# Mutating an antibody against ribosomal protein uL22

The target is uL22, a protein of the large ribosomal subunit, here from the Cyanobacteriota/Melainabacteria group. The site is a helical surface and an adjoining loop, where hydrophobic side chains lie among charged ones.

Target sequence: MIKVKAQAKWIKISPRKLGRVLELVRGKLAVEALRLLGFMPQKGARILEKVVKSALANAKNNYKLGEGDLLVTEAYVNKGITMRRWQPRARGRIDPVKKRTSHVTVWVSPRPTPAPSEKGPATGQAKRKGKGAGKKRPKEEG

Starting antibody Fv: VH: EVQLVESGGGLVQPGGSLRLSCAASGFTEDDAWMSWVRQAPGKGLEWVSVIYTDGDTYYADSVKGRFTISRHNSKNTLYLQMNSLRAEDTAVYYCARYWPLRMVWGQGTTVTVSS VL: DIVMTQSPSFLSASVGDRVTITCRASQGIDYKLAWYQQKPGKAPKLLIYAASFLKSGVPSRFSGSGSGTEFTLTISSLQPEDFATYYCQQYKNYDSPTFGQGTKLEIK

Here is the predicted structure of the unmutated complex.
């Protein structure tokens, strides 16, 4: 299976915050992921939008794959290095500050059975109940 | 369930100042970011300001230099400091909180700038 | 700033009617457009994002279309609860996400 990636490194956003945005796009069609990310005003979503676009461009340019048929099959964040900076204070003092960084990687792959002449049901509408609220468990009679 | 309650509105003379507050209550996701939107009487919505979770702030041109948005992290409270108020700032001010597509708005607080 | 212009500003219609509201951007915004519904005395409610994607829980009689500079919101069969004011908002420029002036939809 062809997998095409794009990355962004040295992102000044914590891995936890980026990971929460990544959960929303994992497993979606890449174009649907772009639509969702584009509405999220977080800086992490802006960065991920660019990374997904880059992965689509790589797939189109290097493998001649159609954008409409690509899924986000993997998306993950790794911790980058922590940079130490100095922040000016009154009377010429400086204080150390920590700046955490992250690396994000997105992989896109063709879905298993594209059918260009086939029209699927209108299932492209965003849903989503965001998600701490997992699906209610089936009731047991008891 | 997150609820947002705005406060601090009132009547003020041109050139005056007010500080609006927006208190979040209920369960909240961390990393939510917040904004102010206003609506003049009989008019449409106008975006005013936003603060992101990293502390970056942005302002509409109509309020830049006069308004300051801030957030108290430990209390989930959003503030809007409004200085040099003008008659055209008269509006209901809403605070809004976003997390993914979850959009929560407060009930609004009314600011009237009149001689 | 990107100026958003809605038309019409006012629309009178009956229950069961099909209505269309348009929104025009002063420059290209791709698909980065949202539609909101606001009832008197209430805060706005998100209906549609990305020009055509319905938010969860929004009835399917609402639909959106368009890209670039011209967008439409369509309500296929008005219900009594749909009488409200509708706003478009662009978010192409995330540090200045401006609204249209609104379209008031009233019962005939």
């Amino acid at each position: 299976m062809i997998k095409v990636k794009a990355q962004a490194k040295w992102i000044k956003i914590s891995p936890r915050k980026l990971g929460r945005v990544l959960e929303l796009v994992r497993g979606k069609l890449a174009v649907e992921a772009l639509r969702l990310l584009g509405f999220m005003p977080q800086k992490g979503a802006r960065i991920l939008e660019k990374v997904v676009k880059s992965a689509l461009a790589n797939a189109k340019n290097n493998y001649k794959l159609g954008e409409g048929d690509l899924l986000v099959t993997e998306a993950y964040v790794n911790k980058g290095i922590t940079m130490r900076r100095w922040q000016p204070r009154a009377r010429g003092r400086i204080d150390p500050v920590k700046k955490r960084t992250s690396h994000v990687t997105v992989w896109v792959s063709p879905r298993p059975t594209p059918a260009p002449s086939e029209k699927g049901p209108a299932t492209g509408q965003a849903k989503r109940k965001g998600k701490g609220a997992g699906k209610k468990r089936p009731k047991e009679e008891g | 369930e997150v609820q947002l309650v705005e406060s601090g509105g009132g009547l003020v003379q041109p050139g005056g100042s007010l500080r609006l507050s927006c208190a979040a209550s209920g369960f909240t996701e961390d990393d939510a970011w917040m904004s102010w939107v206003r609506q003049a009487p009989g008019k449409g919505l106008e975006w005013v300001s936003v603060i992101y979770t990293d502390g970056d702030t942005y302002y509409a041109d109509s309020v830049k230099g006069r308004f300051t948005i801030s957030r108290h992290n430990s209390k989930n409270t959003l503030y809007l400091q409004m200085n040099s108020l003008r008659a055209e700032d008269t509006a209901v001010y809403y605070c809004a909180r976003y997390w993914p597509l979850r959009m929560v708005w407060g009930q609004g607080t009314t600011v009237t700038v009149s001689s | 700033d990107i100026v958003m212009t809605q038309s019409p500003s006012f629309l009178s219609a009956s229950v069961g009617d099909r209505v269309t509201i348009t929104c025009r951007a002063s420059q290209g915004i791709d698909y980065k457009l949202a539609w909101y519904q606001q009832k008197p005395g209430k805060a706005p409610k998100l209906l549609i994002y990305a020009a055509s994607f319905l938010k969860s829980g929004v009835p399917s009689r609402f639909s959106g279309s368009g890209s670039g500079t011209e967008f439409t919101l369509t309500i296929s069969s008005l219900q009594p609860e749909d009488f409200a004011t509708y706003y478009c908002q662009q978010y192409k420029n995330y540090d200045s996400p401006t609204f249209g002036q609104g379209t008031k939809l009233e019962i005939k």

All structures and binding effects here are computed, not measured. Numbering is sequential along each chain. Antibody residues are marked heavy-chain or light-chain, and unmarked residues belong to the target.

In the starting model, heavy-chain CDR-H3 touches Leu36 and Met40, while light-chain Leu46, Tyr49 and Tyr91 gather around Phe39. Salt bridges reach Arg20, Lys43 and Glu49. Each step is compared with the working design, the best so far.

## Step 1: heavy-chain D56M, light-chain Y31R and F53Y

Q: What do these three mutations do together?

A: They are predicted to impair binding severely, and no reliable pose emerges. Heavy-chain Asp56 has no stable contact, but light-chain Tyr31 and Phe53 both lie against Arg35. A new arginine there could be repelled, though no mutation is tested alone. The starting design stays.

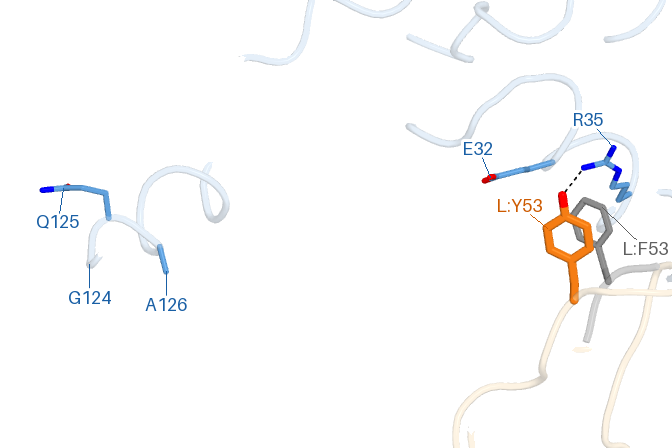
Light-chain F53Y near Glu32 and Arg35, with the old side chain gray, the new one orange and target residues blue. Each close-up shows one of several predicted models, with close polar atoms joined by dashes; the text counts only contacts that most of the models share.

## Step 2: light-chain Y94R

Q: How does arginine fare at this CDR-L3 position?

A: It is strongly disfavored by the calculation and is dropped. Light-chain Tyr94 rests against Arg46, so the mutation may trade useful packing for charge repulsion in this pose. The variant has no dependable model to confirm that.

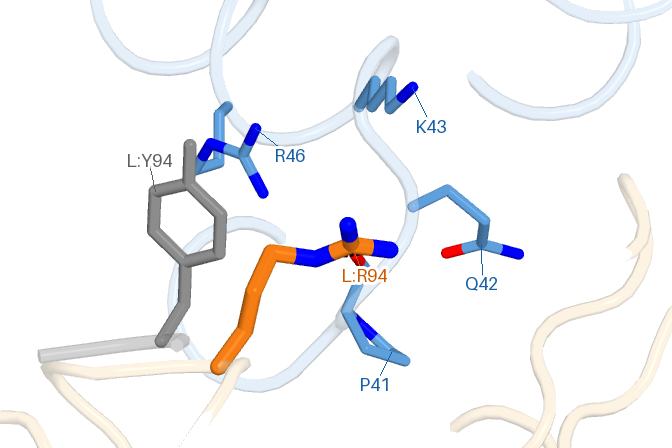
Light-chain Y94R with Pro41, Gln42, Lys43 and Arg46.

## Step 3: heavy-chain A32G

Q: What follows from removing a methyl group in CDR-H1?

A: The variant outperforms the start in silico and becomes the working design. Neither side chain holds a steady target contact, yet the pose shifts: heavy-chain Pro100 gains Leu36, and light-chain Tyr49 gains Arg35. Glycine's backbone freedom may let the loop settle differently.

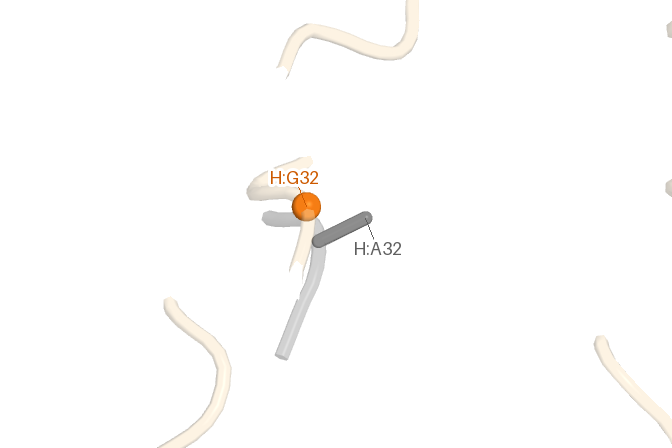
Heavy-chain A32G, with no target residue close enough to draw.

## Step 4: heavy-chain E29D, Y98L and P100L

Q: What comes of a shorter acid and two leucines?

A: Binding is predicted to improve greatly, and all three are carried forward. Heavy-chain positions 29 and 98 previously had no stable contacts. Now heavy-chain Asp29 forms salt bridges with Arg16 and Arg20, and heavy-chain Leu98 nestles against Phe39 and Pro41.

Heavy-chain Pro100 touched Leu24, Leu36 and Met40. Its replacement reaches Val21, Leu24 and Gln42 and makes a backbone hydrogen bond to Gln42. Unlike proline, leucine has a backbone NH to donate. The pose shifts too, and heavy-chain Tyr52 loses its packing with Pro41. Each mutation makes chemical sense, but the gain belongs to the set.

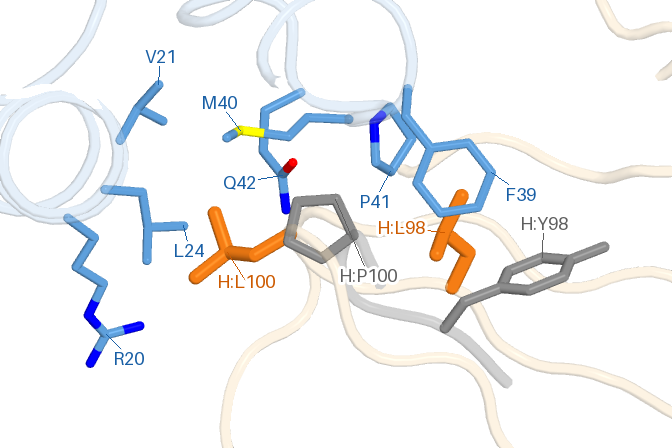
Heavy-chain P100L and Y98L among Val21, Leu24, Phe39, Pro41 and Gln42.

## Step 5: heavy-chain L98D

Q: What does an acid do in place of this leucine?

A: It is predicted to be highly deleterious, so leucine stays. Aspartate keeps the Pro41 contact but loses Phe39. The pose moves, and heavy-chain Leu100 loses Val21 and Gln42, hydrogen bond included. Placing a charge against this nonpolar patch probably costs more than the new contacts of light-chain Tyr94 return.

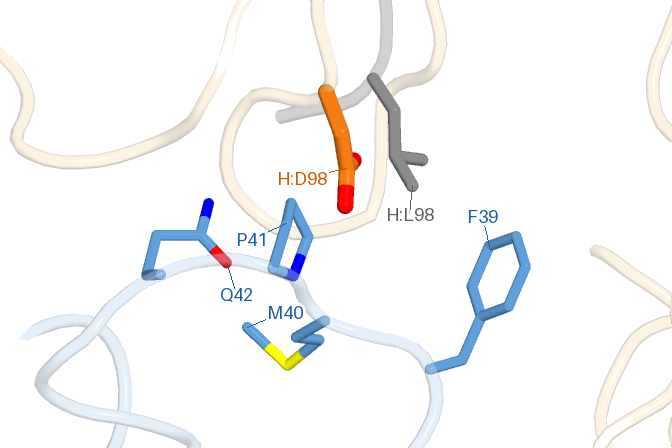
Heavy-chain L98D beside Phe39, Met40 and Pro41.

## Step 6: heavy-chain L100Y

Q: How does an aromatic ring compare here?

A: It underperforms leucine in silico and is not kept. Tyrosine retains Val21 and the Gln42 hydrogen bond but exchanges Leu24 for Arg20 and Met40. Next door, heavy-chain Leu101 loses Phe39. The bulkier ring seems to disturb the loop's hydrophobic fit.

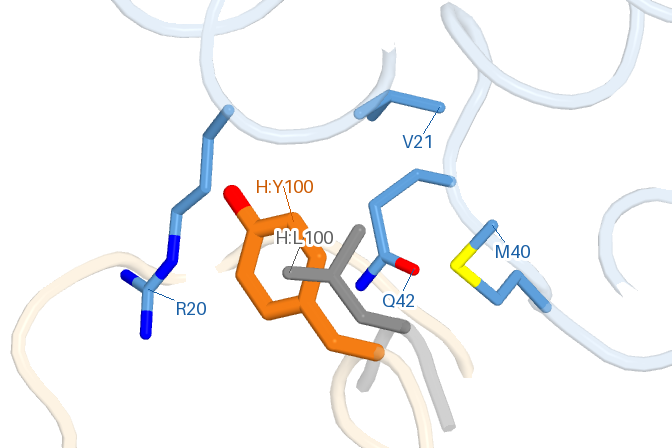
Heavy-chain L100Y with Arg20, Val21, Met40 and Gln42.

## Step 7: heavy-chain W99D and light-chain F53Y

Q: What happens when one ring becomes an acid and another gains a hydroxyl?

A: The pair is predicted to be neutral, and the working design stands. Heavy-chain Trp99 leans on Arg20, whereas aspartate forms a salt bridge with it and a hydrogen bond to Gln42. Light-chain Tyr53 keeps Glu32 and Arg35 but swaps Leu36 for Pro138. The new polar bonds may only offset the lost packing.

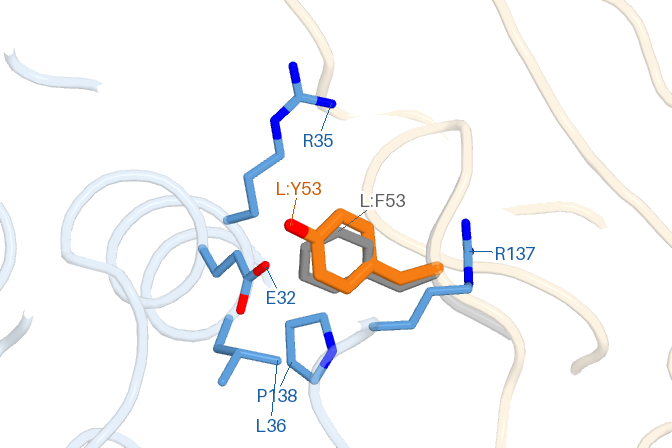
Light-chain F53Y near Glu32, Arg35, Leu36 and Pro138.

## Step 8: heavy-chain D29L and L100F

Q: What is the effect of these two nonpolar substitutions?

A: The calculation disfavors them heavily, leaving no trustworthy pose, and both are discarded. Leucine cannot make the salt bridges of heavy-chain Asp29 to Arg16 and Arg20. Phenylalanine adds a ring where heavy-chain Leu100 fits against Val21 and Leu24. Either or both could be responsible.

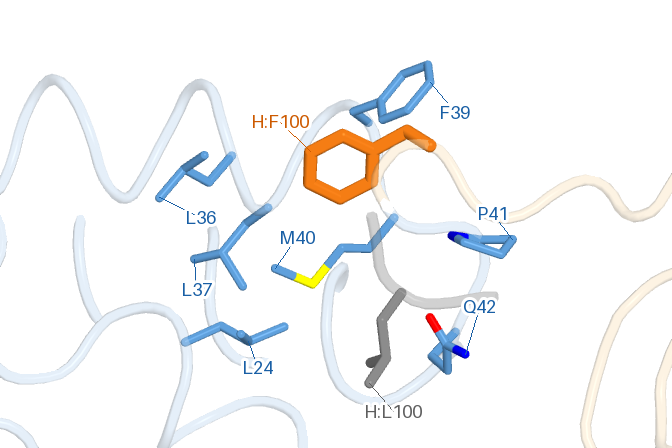
Heavy-chain L100F with Leu24, Leu36, Phe39, Met40 and Gln42.

## Step 9: heavy-chain T53D, light-chain F53Y and K55A

Q: How do these changes in CDR-H2 and CDR-L2 play out?

A: Predicted binding is about the same, and none is adopted. Heavy-chain Asp53 only grazes Gln42 and Lys43, where threonine had no stable contact. Light-chain Tyr53 keeps phenylalanine's contacts with Glu32, Arg35 and Leu36, and light-chain position 55 remains unengaged. The interface hardly changes.

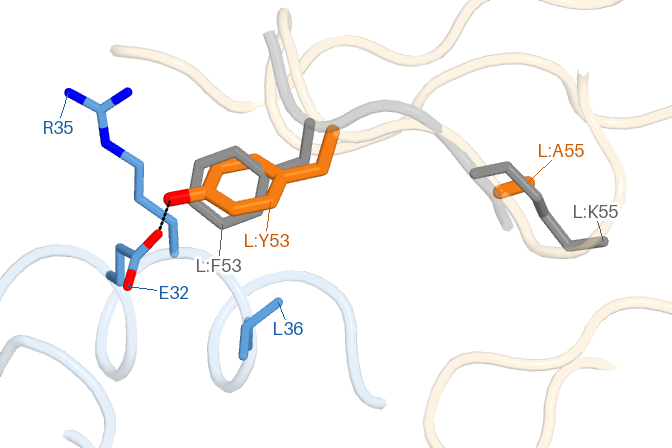
Light-chain F53Y and K55A, shown with Glu32, Arg35 and Leu36.

## Step 10: heavy-chain L101I and light-chain Y91F

Q: What do two conservative swaps do?

A: They make little difference in silico and are set aside. Heavy-chain Ile101 keeps Leu24 and Met40 but gives up leucine's contacts with Leu36 and Phe39. Light-chain Phe91 meets Phe39 as tyrosine does, suggesting that the hydroxyl is dispensable. Gains nearby, such as heavy-chain Leu100 reaching Met40, may balance the losses.

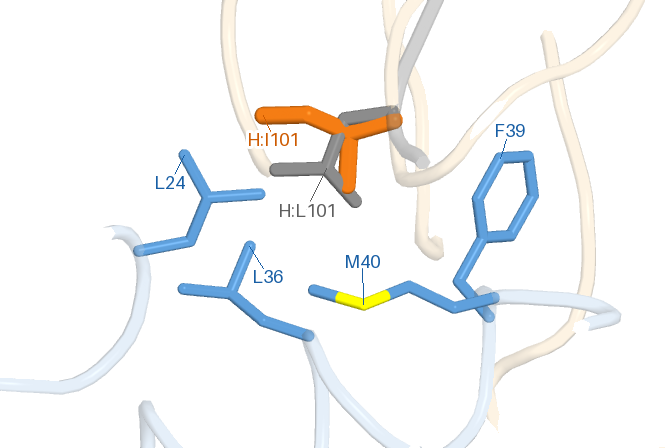
Heavy-chain L101I among Leu24, Leu36, Phe39 and Met40.

## Step 11: heavy-chain L98Y and light-chain S52N

Q: What results from restoring tyrosine while changing a serine?

A: This variant underperforms badly in silico, with no credible pose, and is dropped. Heavy-chain Leu98 touches Phe39 and Pro41, where tyrosine may be too large. Light-chain Ser52 hydrogen-bonds to Arg35, which asparagine might not reproduce. The two effects cannot be separated.

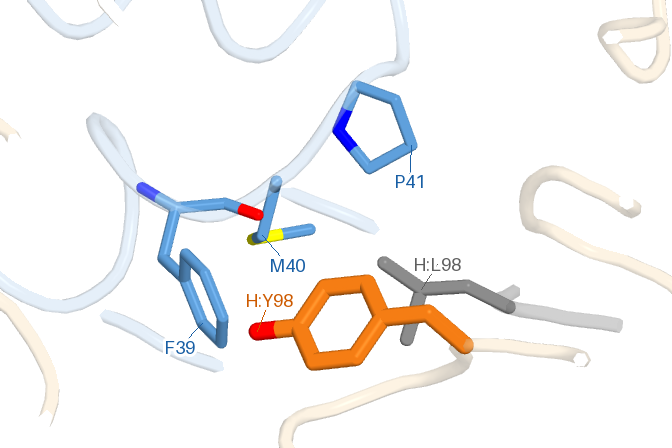
Heavy-chain L98Y beside Phe39, Met40 and Pro41.

## Step 12: heavy-chain D31N and Y52W, light-chain Y49H

Q: How does the design respond to an amide and two different rings?

A: The trio is predicted to impair binding and is not retained. Heavy-chain Trp52 meets Pro41 more fully than tyrosine does. However, heavy-chain Asn31 loses aspartate's contact with Gln42, and light-chain His49 keeps Phe39 but loses Leu36. The pose shifts and CDR-H3 sheds packing with Arg20, Val21 and Gln42, which plausibly outweighs the gain.

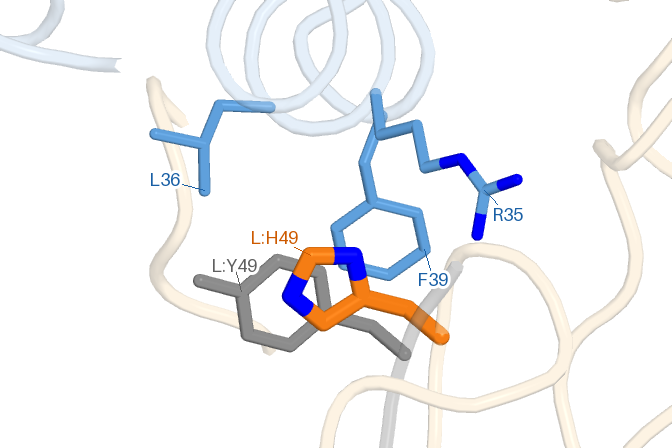
Light-chain Y49H with Arg35, Leu36 and Phe39.

## Step 13: heavy-chain W33S and light-chain Y94R

Q: What does this arginine do when paired with a smaller CDR-H1 residue?

A: The pair is favored by the calculation and becomes the working design. Heavy-chain Ser33 touches Pro41, as tryptophan did. Light-chain Tyr94 no longer had a stable contact, whereas arginine hydrogen-bonds to the backbone of Gly38 and Met40, despite the like charge of Arg46 nearby.

This contrasts with step 2. The shifted pose or the room left by tryptophan may let arginine reach the backbone, but neither mutation is isolated here.

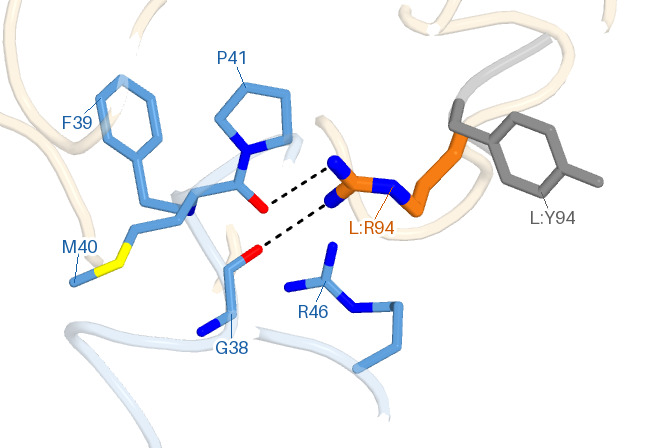
Light-chain Y94R with Gly38, Met40 and Arg46.

## Step 14: heavy-chain D29T and L98D

Q: What happens when one aspartate is removed and another introduced?

A: A large loss of binding is predicted, no pose is reliable, and the working design stays. Threonine cannot replace the salt bridge from heavy-chain Asp29 to Arg20. Heavy-chain Asp98 again puts charge where leucine meets Phe39 and Pro41, which step 5 suggests could be enough by itself.

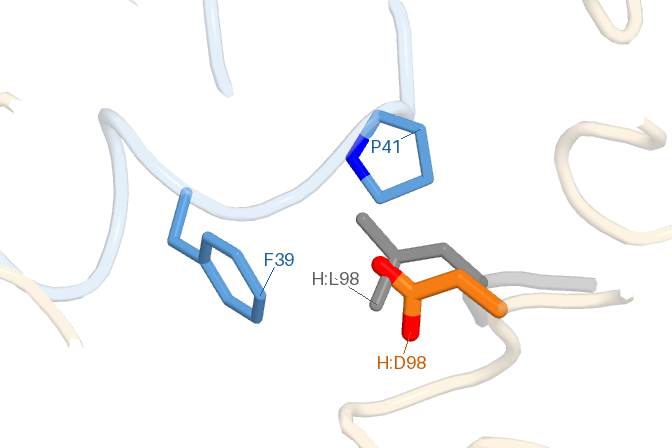
Heavy-chain L98D next to Phe39 and Pro41.

## The resulting design

The best design comes from step 13 and far outperforms the start in silico, with a confidently modelled interface. It carries heavy-chain E29D, A32G, W33S, Y98L and P100L, plus light-chain Y94R.

Final sequence: VH: EVQLVESGGGLVQPGGSLRLSCAASGFTDDDGSMSWVRQAPGKGLEWVSVIYTDGDTYYADSVKGRFTISRHNSKNTLYLQMNSLRAEDTAVYYCARLWLLRMVWGQGTTVTVSS VL: DIVMTQSPSFLSASVGDRVTITCRASQGIDYKLAWYQQKPGKAPKLLIYAASFLKSGVPSRFSGSGSGTEFTLTISSLQPEDFATYYCQQYKNRDSPTFGQGTKLEIK

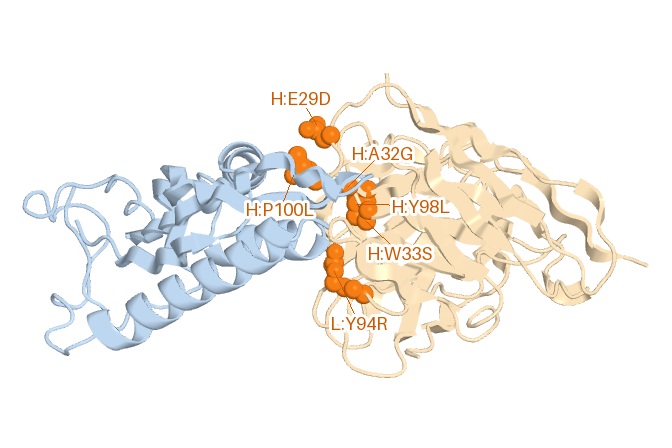
The final complex, with the target pale blue, the antibody pale orange and side chains that differ from the start as orange spheres.

## What this target wants

The predictions favor medium-sized aliphatic side chains at heavy-chain positions 98, 100 and 101, covering Val21, Leu24, Leu36, Phe39, Met40 and Pro41. Light-chain Leu46 and aromatic rings at light-chain positions 31, 49, 53 and 91 extend that cover over Arg35, Leu36 and Phe39.

At the rim, the favored design pairs heavy-chain Asp29 with Arg20 and heavy-chain Asp30 with Lys17. Heavy-chain Asp31 and Leu100 make backbone hydrogen bonds to Gln42, and glycine is preferred to alanine at heavy-chain position 32. Light-chain Arg94 is favored only in the later design, alongside heavy-chain Ser33.

The clearest things to avoid are aspartate at heavy-chain position 98 and tyrosine at heavy-chain position 100. Removing heavy-chain Asp29 or putting a ring back at heavy-chain position 98 also looks risky, though each is tested only with another mutation.